User: The target is a DinB family protein from a Planctomycetales bacterium.

Target sequence: MFERELAINRLHMMQFETIVADVDDASFFQPGAGHGLSPMWIVGHLAATADYGCQMLRRTGEPTSLIRLFGPGTSGAVDRDCGLERNDVCAALLEGYRGLQQAAAGADDDILSQPQPLPFFKGTPIETTMDLVAYMLTSHCAFHLAQLSSCRRELGFPPLV

Starting minibinder: RRYTLEEAVEMLREVQKEMKEMFGVDFKDLEDQFKEEFKKLSKDGKLSKEQIIVILVYAFFPF

The two are predicted to dock like this:
């Protein structure tokens, strides 16, 4: 289940670590000029997404606290006194996607066949929980990694390839 | 069927209400951004359902 998506997401985690390796704490709060999203928001948002994906698949636990700061529709400019630092959100992203990968690999077909719960995806080809998890592991992650790479480029770091 | 800006904004408001109910998150200024994207995409003041879905997804999931 999800064999191709899991392989892609494992590559995305390697790409993430490479992209952020030399970006410092101060730079993490600098919004990108084109999209208005800071690395702090982008990384926190991916972490929140991964935690929400795990919550959907396991049907346990409370909503992740990261959604209030980094969920869909929140401000891409994150306040420096939000109580979190670069290392907090980077660790949360890696732990979140490790958990999502494990949950996706073992997911129950009954859960995967349920309608996906996010109202802004109604009417899209993202119809089921399976579709949404596949999207979270792949395209959603890729879009935000590209935005993160754009931020890195604007800060004057050389392109990675 | 094609939809006006006003009809599309009503769709956005319903989505925002549902998202707030799900997550307890207040969404700021999504309406202004959404209207701007609608106007960029529409040549005659109307969009298809599929086009509206794309800008709804973008409002919550910028890419």
């Amino acid at each position: 289940m999800f064999e191709r998506e899991l392989a892609i997401n494992r590559l995305h985690m390697m790409q993430f670590e490479t992209i952020v390796a030399d970006v410092d704490d101060a730079s993490f709060f600098q919004p990108g000029a084109g999209h208005g999203l800071s690395p702090m928001w982008i990384v926190g948002h991916l972490a929140a997404t991964a935690d929400y994906g795990c919550q959907m698949l396991r049907r346990t636990g409370e909503p992740t606290s990261l959604i209030r700061l980094f969920g869909p529709g929140t401000s891409g400019a994150v306040d420096r006194d939000c109580g979190l630092e670069r290392n907090d959100v980077c660790a949360a992203l890696l732990e979140g996607y490790r958990g999502l990968q494990q949950a996706a690999a073992g997911a129950d077909d009954d859960i995967l066949s349920q309608p996906q719960p996010l109202p802004f995806f109604k009417g899209t080809p993202i119809e089921t929980t399976m579709d949404l998890v596949a999207y979270m592991l792949t395209s959603h992650c890729a879009f935000h990694l590209a935005q993160l790479s754009s931020c890195r480029r604007e800060l004057g770091f050389p392109p990675l390839v | 069927r094609r939809y006006t800006l006003e009809e599309a904004v009503e769709m956005l408001r319903e989505v925002q209400k549902e998202m707030k109910e799900m997550f307890g998150v207040d969404f700021k200024d999504l309406e202004d951004q959404f209207k701007e994207e609608f106007k960029k995409l529409s040549k005659d003041g109307k969009l298809s359902k599929e086009q509206i879905i794309v800008i709804l997804v973008y409002a919550f999931f910028p890419f």

What is the site like?

Model: Every structure here, and every gain, loss or tie, is a computed estimate rather than a measurement. The target offers a nonpolar stretch from Pro117 to Phe121, a region from Ile67 to Thr74, and a cluster including His45, Tyr135, His140 and Phe143. The binder meets these with its first helix, the following loop, its third helix and its tail.

User: What if the binder takes Glu18 to Trp, Met22 to Ile and Val57 to Asn?

Model: In the first helix, Glu18 touches target Pro119 and forms a salt bridge with Lys122, while Met22 meets Pro117 and Pro119. Val57, in the third, touches target Phe121. This variant is expected to be a far weaker binder than the start. It cannot be placed reliably, so contacts offer no explanation.

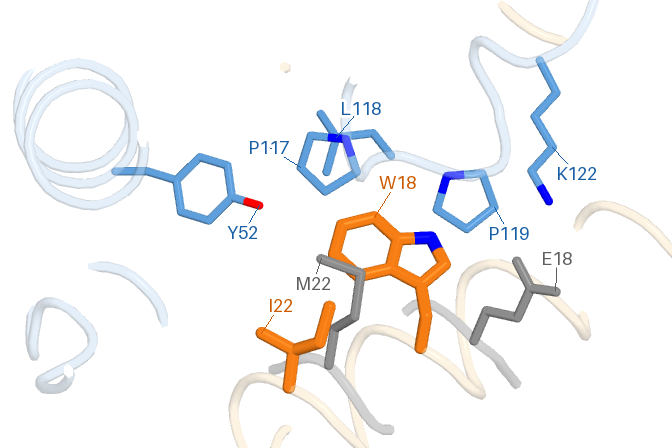
Met22 to Ile and Glu18 to Trp near target Pro117, Pro119 and Lys122, with old side chains gray, new ones orange and target residues blue. These views use one predicted model apiece and draw its polar contacts as dashes; the description keeps to bonds found in a majority of the models.

User: And Phe23 to Trp, Ile53 to Thr and Phe60 to Lys?

Model: Phe23 rests against target Tyr52, Ile67 and Leu118, and Ile53 against Gly123. Phe60 touches target Pro72 and Phe120, with a backbone hydrogen bond to Gly73. The variant is predicted to bind more weakly. Trp23 adds target Pro63 and Pro72, and Thr53 moves to Thr124, but Lys60 holds nothing steadily. Losing that ring may outweigh the additions.

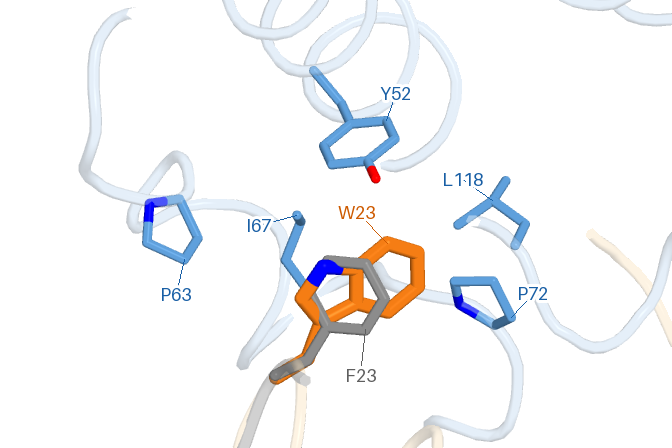
Phe23 to Trp near target Tyr52, Ile67 and Leu118.

User: What about Glu18 to Phe with Phe61 to His?

Model: Glu18 pairs with target Lys122, and Phe61 sits among target His45, Phe120, Phe121, Tyr135 and His140. A much weaker binder is expected, with no dependable arrangement to show why.

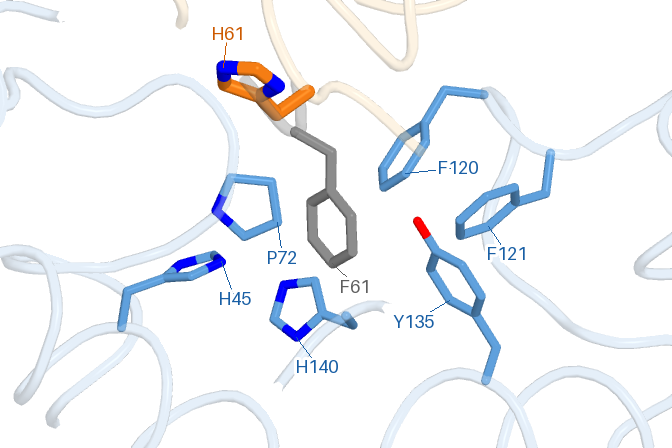
Phe61 to His, overlaid on the earlier pose, near target His45, Tyr135 and His140.

User: Met19 to Gln, Phe23 to Leu, Leu30 to Phe and Pro62 to Ser?

Model: Met19 touches target Pro72, Pro119 and Phe120, Phe23 reaches Leu118, Leu30 grazes Gly73, and Pro62's backbone bonds to Gln147. Weaker binding is predicted. Phe30 settles against target Gly73, but Gln19 keeps only Phe120, Leu23 loses Leu118 and Ser62 loses the bond. Reduced nonpolar coverage is a plausible cause.

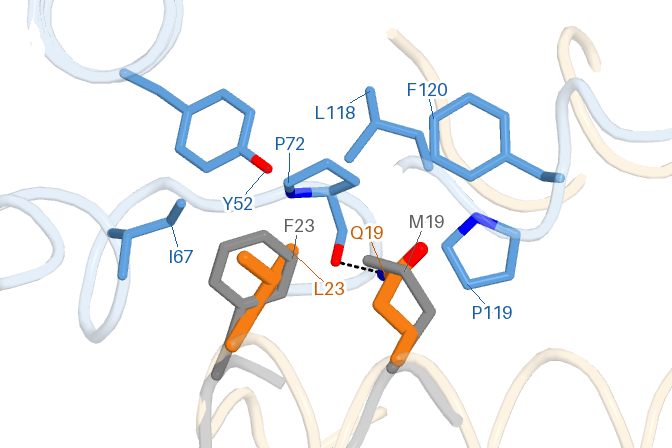
Phe23 to Leu and Met19 to Gln near target Leu118, Pro119 and Phe120.

User: How about Met22 to Pro and Leu56 to Gln?

Model: Met22 lies against target Pro117 and Pro119, while Leu56 brushes Phe120. This variant is expected to be a weaker binder. Its placement is uncertain, though proline may disturb the first helix.

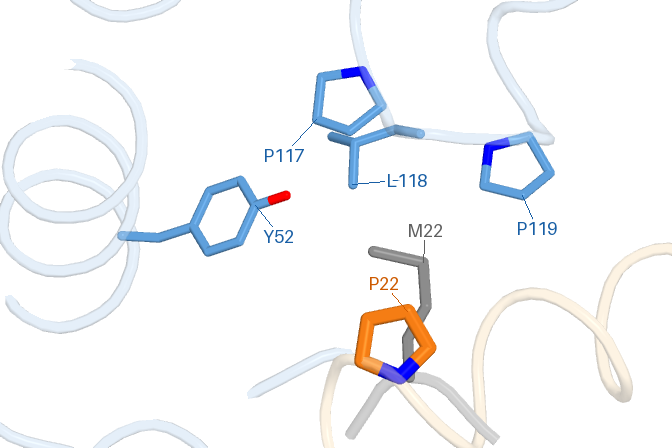
Met22 to Pro near target Pro117 and Pro119.

User: Glu18 to Pro, Met19 to Lys, Phe60 to Tyr and Phe61 to Trp?

Model: Between them, the old residues cover target Pro72, Pro119 through Lys122, and the Tyr135 cluster. The prediction is far weaker binding, without a trustworthy pose. A helical proline and a charge facing nonpolar surface are both suspects.

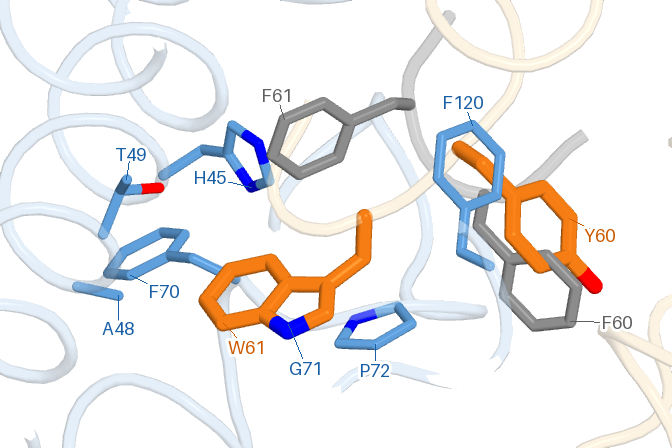
Phe61 to Trp and Phe60 to Tyr near target His45, Pro72 and Phe120.

User: What of Glu18 to Asp, Phe27 to Pro, Ala59 to Trp and Phe60 to Gln?

Model: Glu18 makes the salt bridge, Phe27 and Phe60 both meet target Pro72 and Gly73, and Ala59 skims Gly73. The variant is predicted to bind more weakly. The binder shifts, the bridge disappears, and Gln60 bonds to target His35 instead. Removing both rings probably loosens the hold on the target loop.

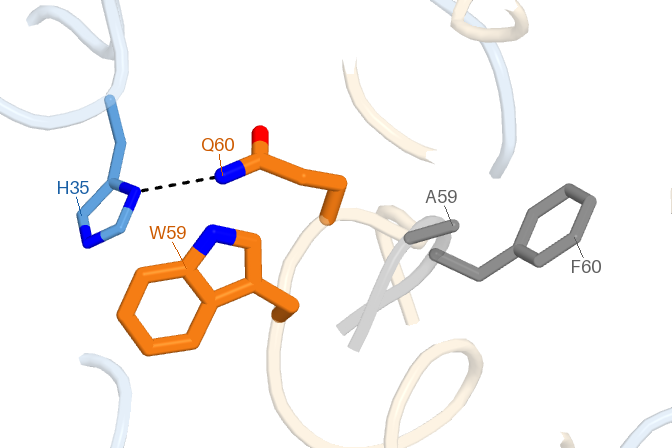
Phe60 to Gln and Ala59 to Trp near target His35, with the old binder overlaid on the new pose.

User: Phe23 to His with Val57 to Phe?

Model: Phe23 contacts target Tyr52, Ile67 and Leu118, and Val57 contacts Phe121. Expect a far weaker binder. No reliable pose emerges, so added polarity at 23 and crowding at 57 remain guesses.

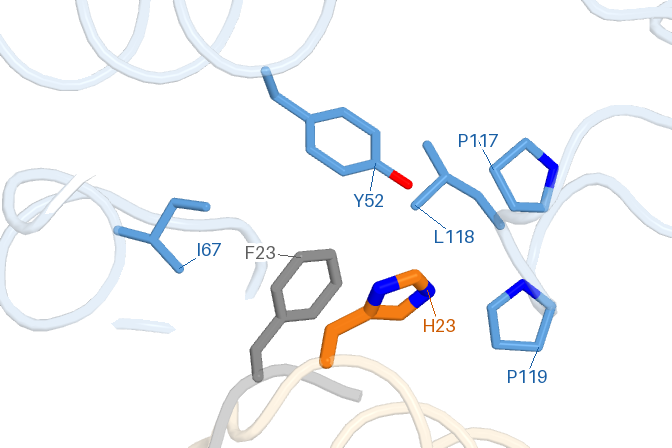
Phe23 to His, overlaid on the earlier pose, near target Tyr52, Ile67 and Leu118.

User: And Phe61 to Ser with Phe63 to Glu?

Model: Phe61 occupies the target's Tyr135 cluster, and Phe63 touches target Phe143. This variant is predicted to bind more tightly and replaces the start as the running best. Ser61 has no lasting contact, and Glu63 only grazes target His35, Leu37 and Gln147, so these contacts do not explain the gain.

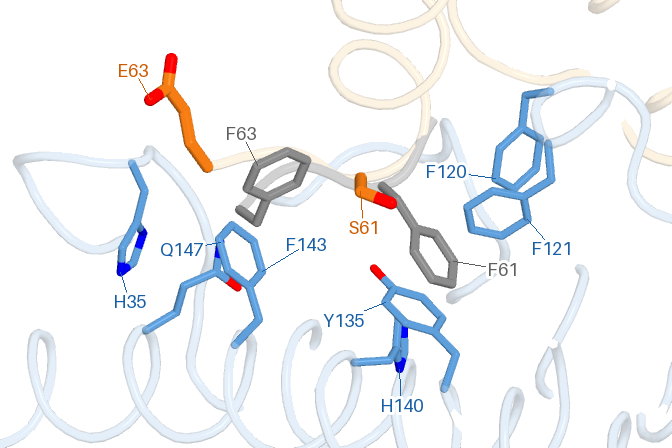
Phe61 to Ser and Phe63 to Glu near target Tyr135, His140 and Phe143.

User: From there, Val15 to Leu, Val25 to Asp, Phe27 to Leu and Pro62 to Leu?

Model: Val15 touches target Pro119 and Phe120, Val25 meets Arg68, Phe27 spans Pro72 to Thr74, and Pro62 now touches Leu37 and Trp41. A weaker binder is expected. Leu15 keeps its partners and Leu62 moves to target Phe143, but Asp25 disengages and Leu27 retains only Gly73. Thinner loop contact may be responsible.

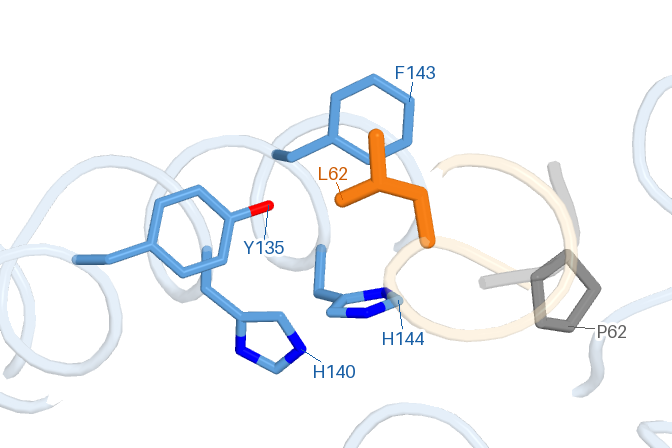
Pro62 to Leu near target Phe143 and His144, with the old binder overlaid on the new pose.

User: Val15 to Met, Met19 to Ser, Val25 to Tyr and Phe27 to Met?

Model: Val15 and Met19 share target Pro119 and Phe120, while Val25 and Phe27 meet Arg68 and the Pro72 loop. Binding is predicted to be much weaker. Met15 and Met27 stay engaged, and Tyr25 gains contacts, including a hydrogen bond to target Pro72's backbone. Ser19, however, hardly reaches the target, suggesting that methionine's nonpolar length matters.

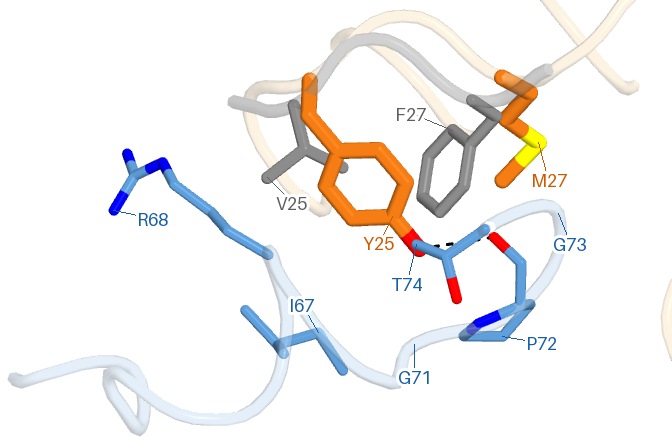
Val25 to Tyr and Phe27 to Met near target Arg68, Pro72 and Gly73.

User: What about Gly24 to Leu, Phe27 to Lys, Leu56 to Val and Ser61 to Asp?

Model: Gly24's backbone bonds to target Arg68, Phe27 covers the Pro72 loop, Leu56 brushes Phe120, and Ser61 has no regular partner. This is expected to be a far weaker binder. Its position is unresolved, though losing glycine might strain the binder's loop.

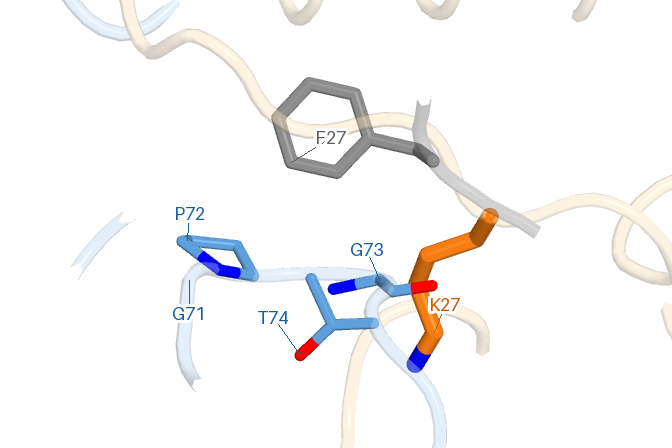
Phe27 to Lys, overlaid on the earlier pose, near target Gly71 through Thr74.

User: Arg1 to His, Val25 to Leu and Lys28 to Asp?

Model: Arg1 has no stable contact, Val25 touches target Arg68, and Lys28 shares a backbone hydrogen bond with target Gly73. Predicted binding is about unchanged, so the running best stays. Leu25 keeps Arg68, while His1 and Asp28 hold nothing, hinting that the lost bond is dispensable.

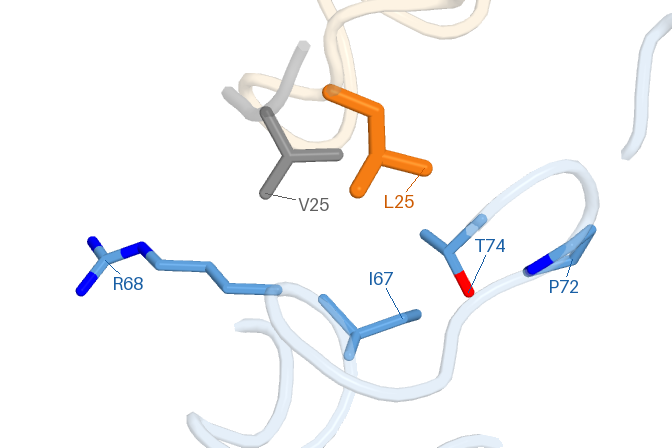
Val25 to Leu near target Ile67 and Arg68.

User: How about Glu18 to Gln, Val25 to Leu and Pro62 to Gly?

Model: Glu18 meets target Pro119 and Lys122, Val25 meets Arg68, and Pro62 meets Leu37, Trp41 and Gln147. The variant is predicted to bind far more tightly and becomes the running best. Gln18 keeps Pro119 without the salt bridge, and Leu25 moves to target Ile67, Gly71 and Pro72. Gly62 retains the Gln147 bond, while Ser61's backbone now bonds to target His144 and Glu63 to Tyr135. Glycine's flexibility may let the tail settle, though no swap is isolated.

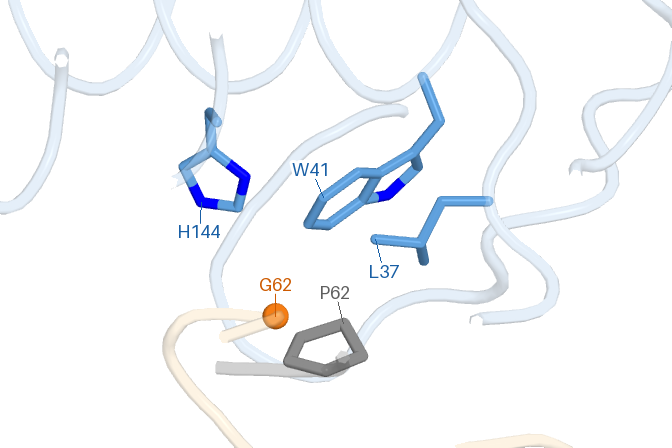
Pro62 to Gly near target Leu37, Trp41 and His144.

User: Phe27 to Tyr, Lys49 to Arg, Tyr58 to Ala and Ala59 to Leu?

Model: Phe27 now touches only target Gly73, which Ala59 skims, while Lys49 and Tyr58 lack steady partners. A stronger binder is expected, and all four swaps carry forward. Tyr27 adds a hydrogen bond to target Pro72's backbone, and the other new residues touch lightly at most. Tyrosine's hydroxyl may help, but Leu25 and Glu63 also gain contacts.

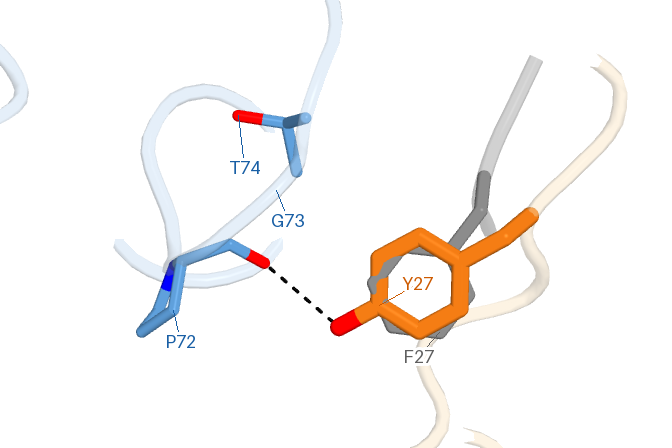
Phe27 to Tyr near target Pro72, Gly73 and Thr74.

User: And Arg49 to Lys, Gln51 to Glu, Val57 to Ile and Glu63 to Gln?

Model: Arg49 brushes target Lys122 and Gly123, Gln51 has no firm contact, Val57 touches Phe121, and Glu63 hydrogen-bonds to Tyr135 and His140. This variant is predicted to bind more weakly. Lys49 and Glu51 are unengaged and Ile57 keeps Phe121, but Gln63 loses target His140 and Ser61 loses a backbone bond to target His45. A carboxylate may suit this histidine-rich cluster better than an amide.

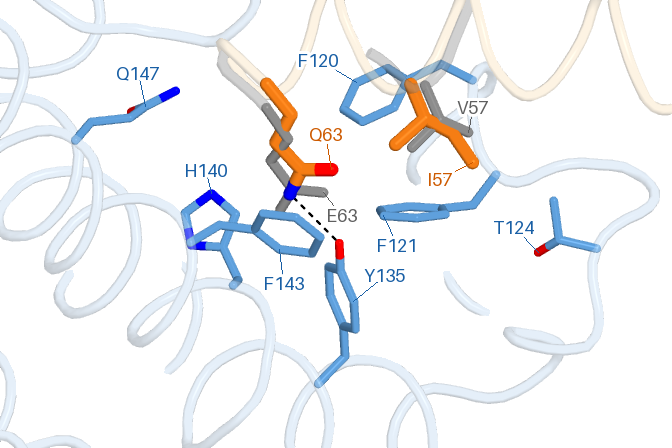
Glu63 to Gln and Val57 to Ile near target Phe121, Tyr135 and His140.

User: Which design is best overall?

Model: The variant that introduces Tyr27, expected to be a far stronger binder than the start. It carries Gln18, Leu25, Tyr27, Arg49, Ala58, Leu59, Ser61, Gly62 and Glu63.

Its sequence: RRYTLEEAVEMLREVQKQMKEMFGLDYKDLEDQFKEEFKKLSKDGKLSREQIIVILVALFSGE

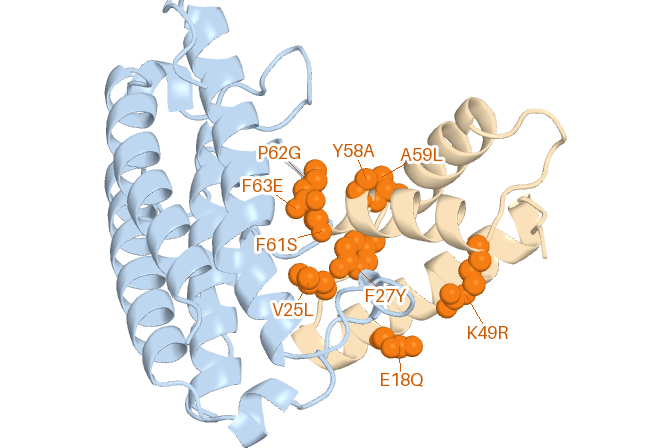
The whole final complex, with the target pale blue, the binder pale orange and side chains that differ from the start as orange spheres.

User: So what does this target want from a binder?

Model: The predictions favor a nonpolar face: binder Val15, Met19, Met22, Phe23, Val57 and Phe60 against target Pro117 through Phe121, Tyr52, Ile67 and Pro72. In the binder's loop, they favor a nonpolar Leu25 and a ring that can hydrogen-bond at 27. For the tail, they favor small residues at 61 and 62, whose backbones bond to target His45, His144 and Gln147, followed by Glu63 reaching Tyr135 and His140. The Lys122 salt bridge appears optional.

They argue against prolines in the first helix and polar replacements at binder positions 19, 23, 57 and 60, although these lessons are inferred from grouped swaps. Bulk alone is a poor guide: large nonpolar side chains appear to suit the central face, while the tail fares better flexible and polar.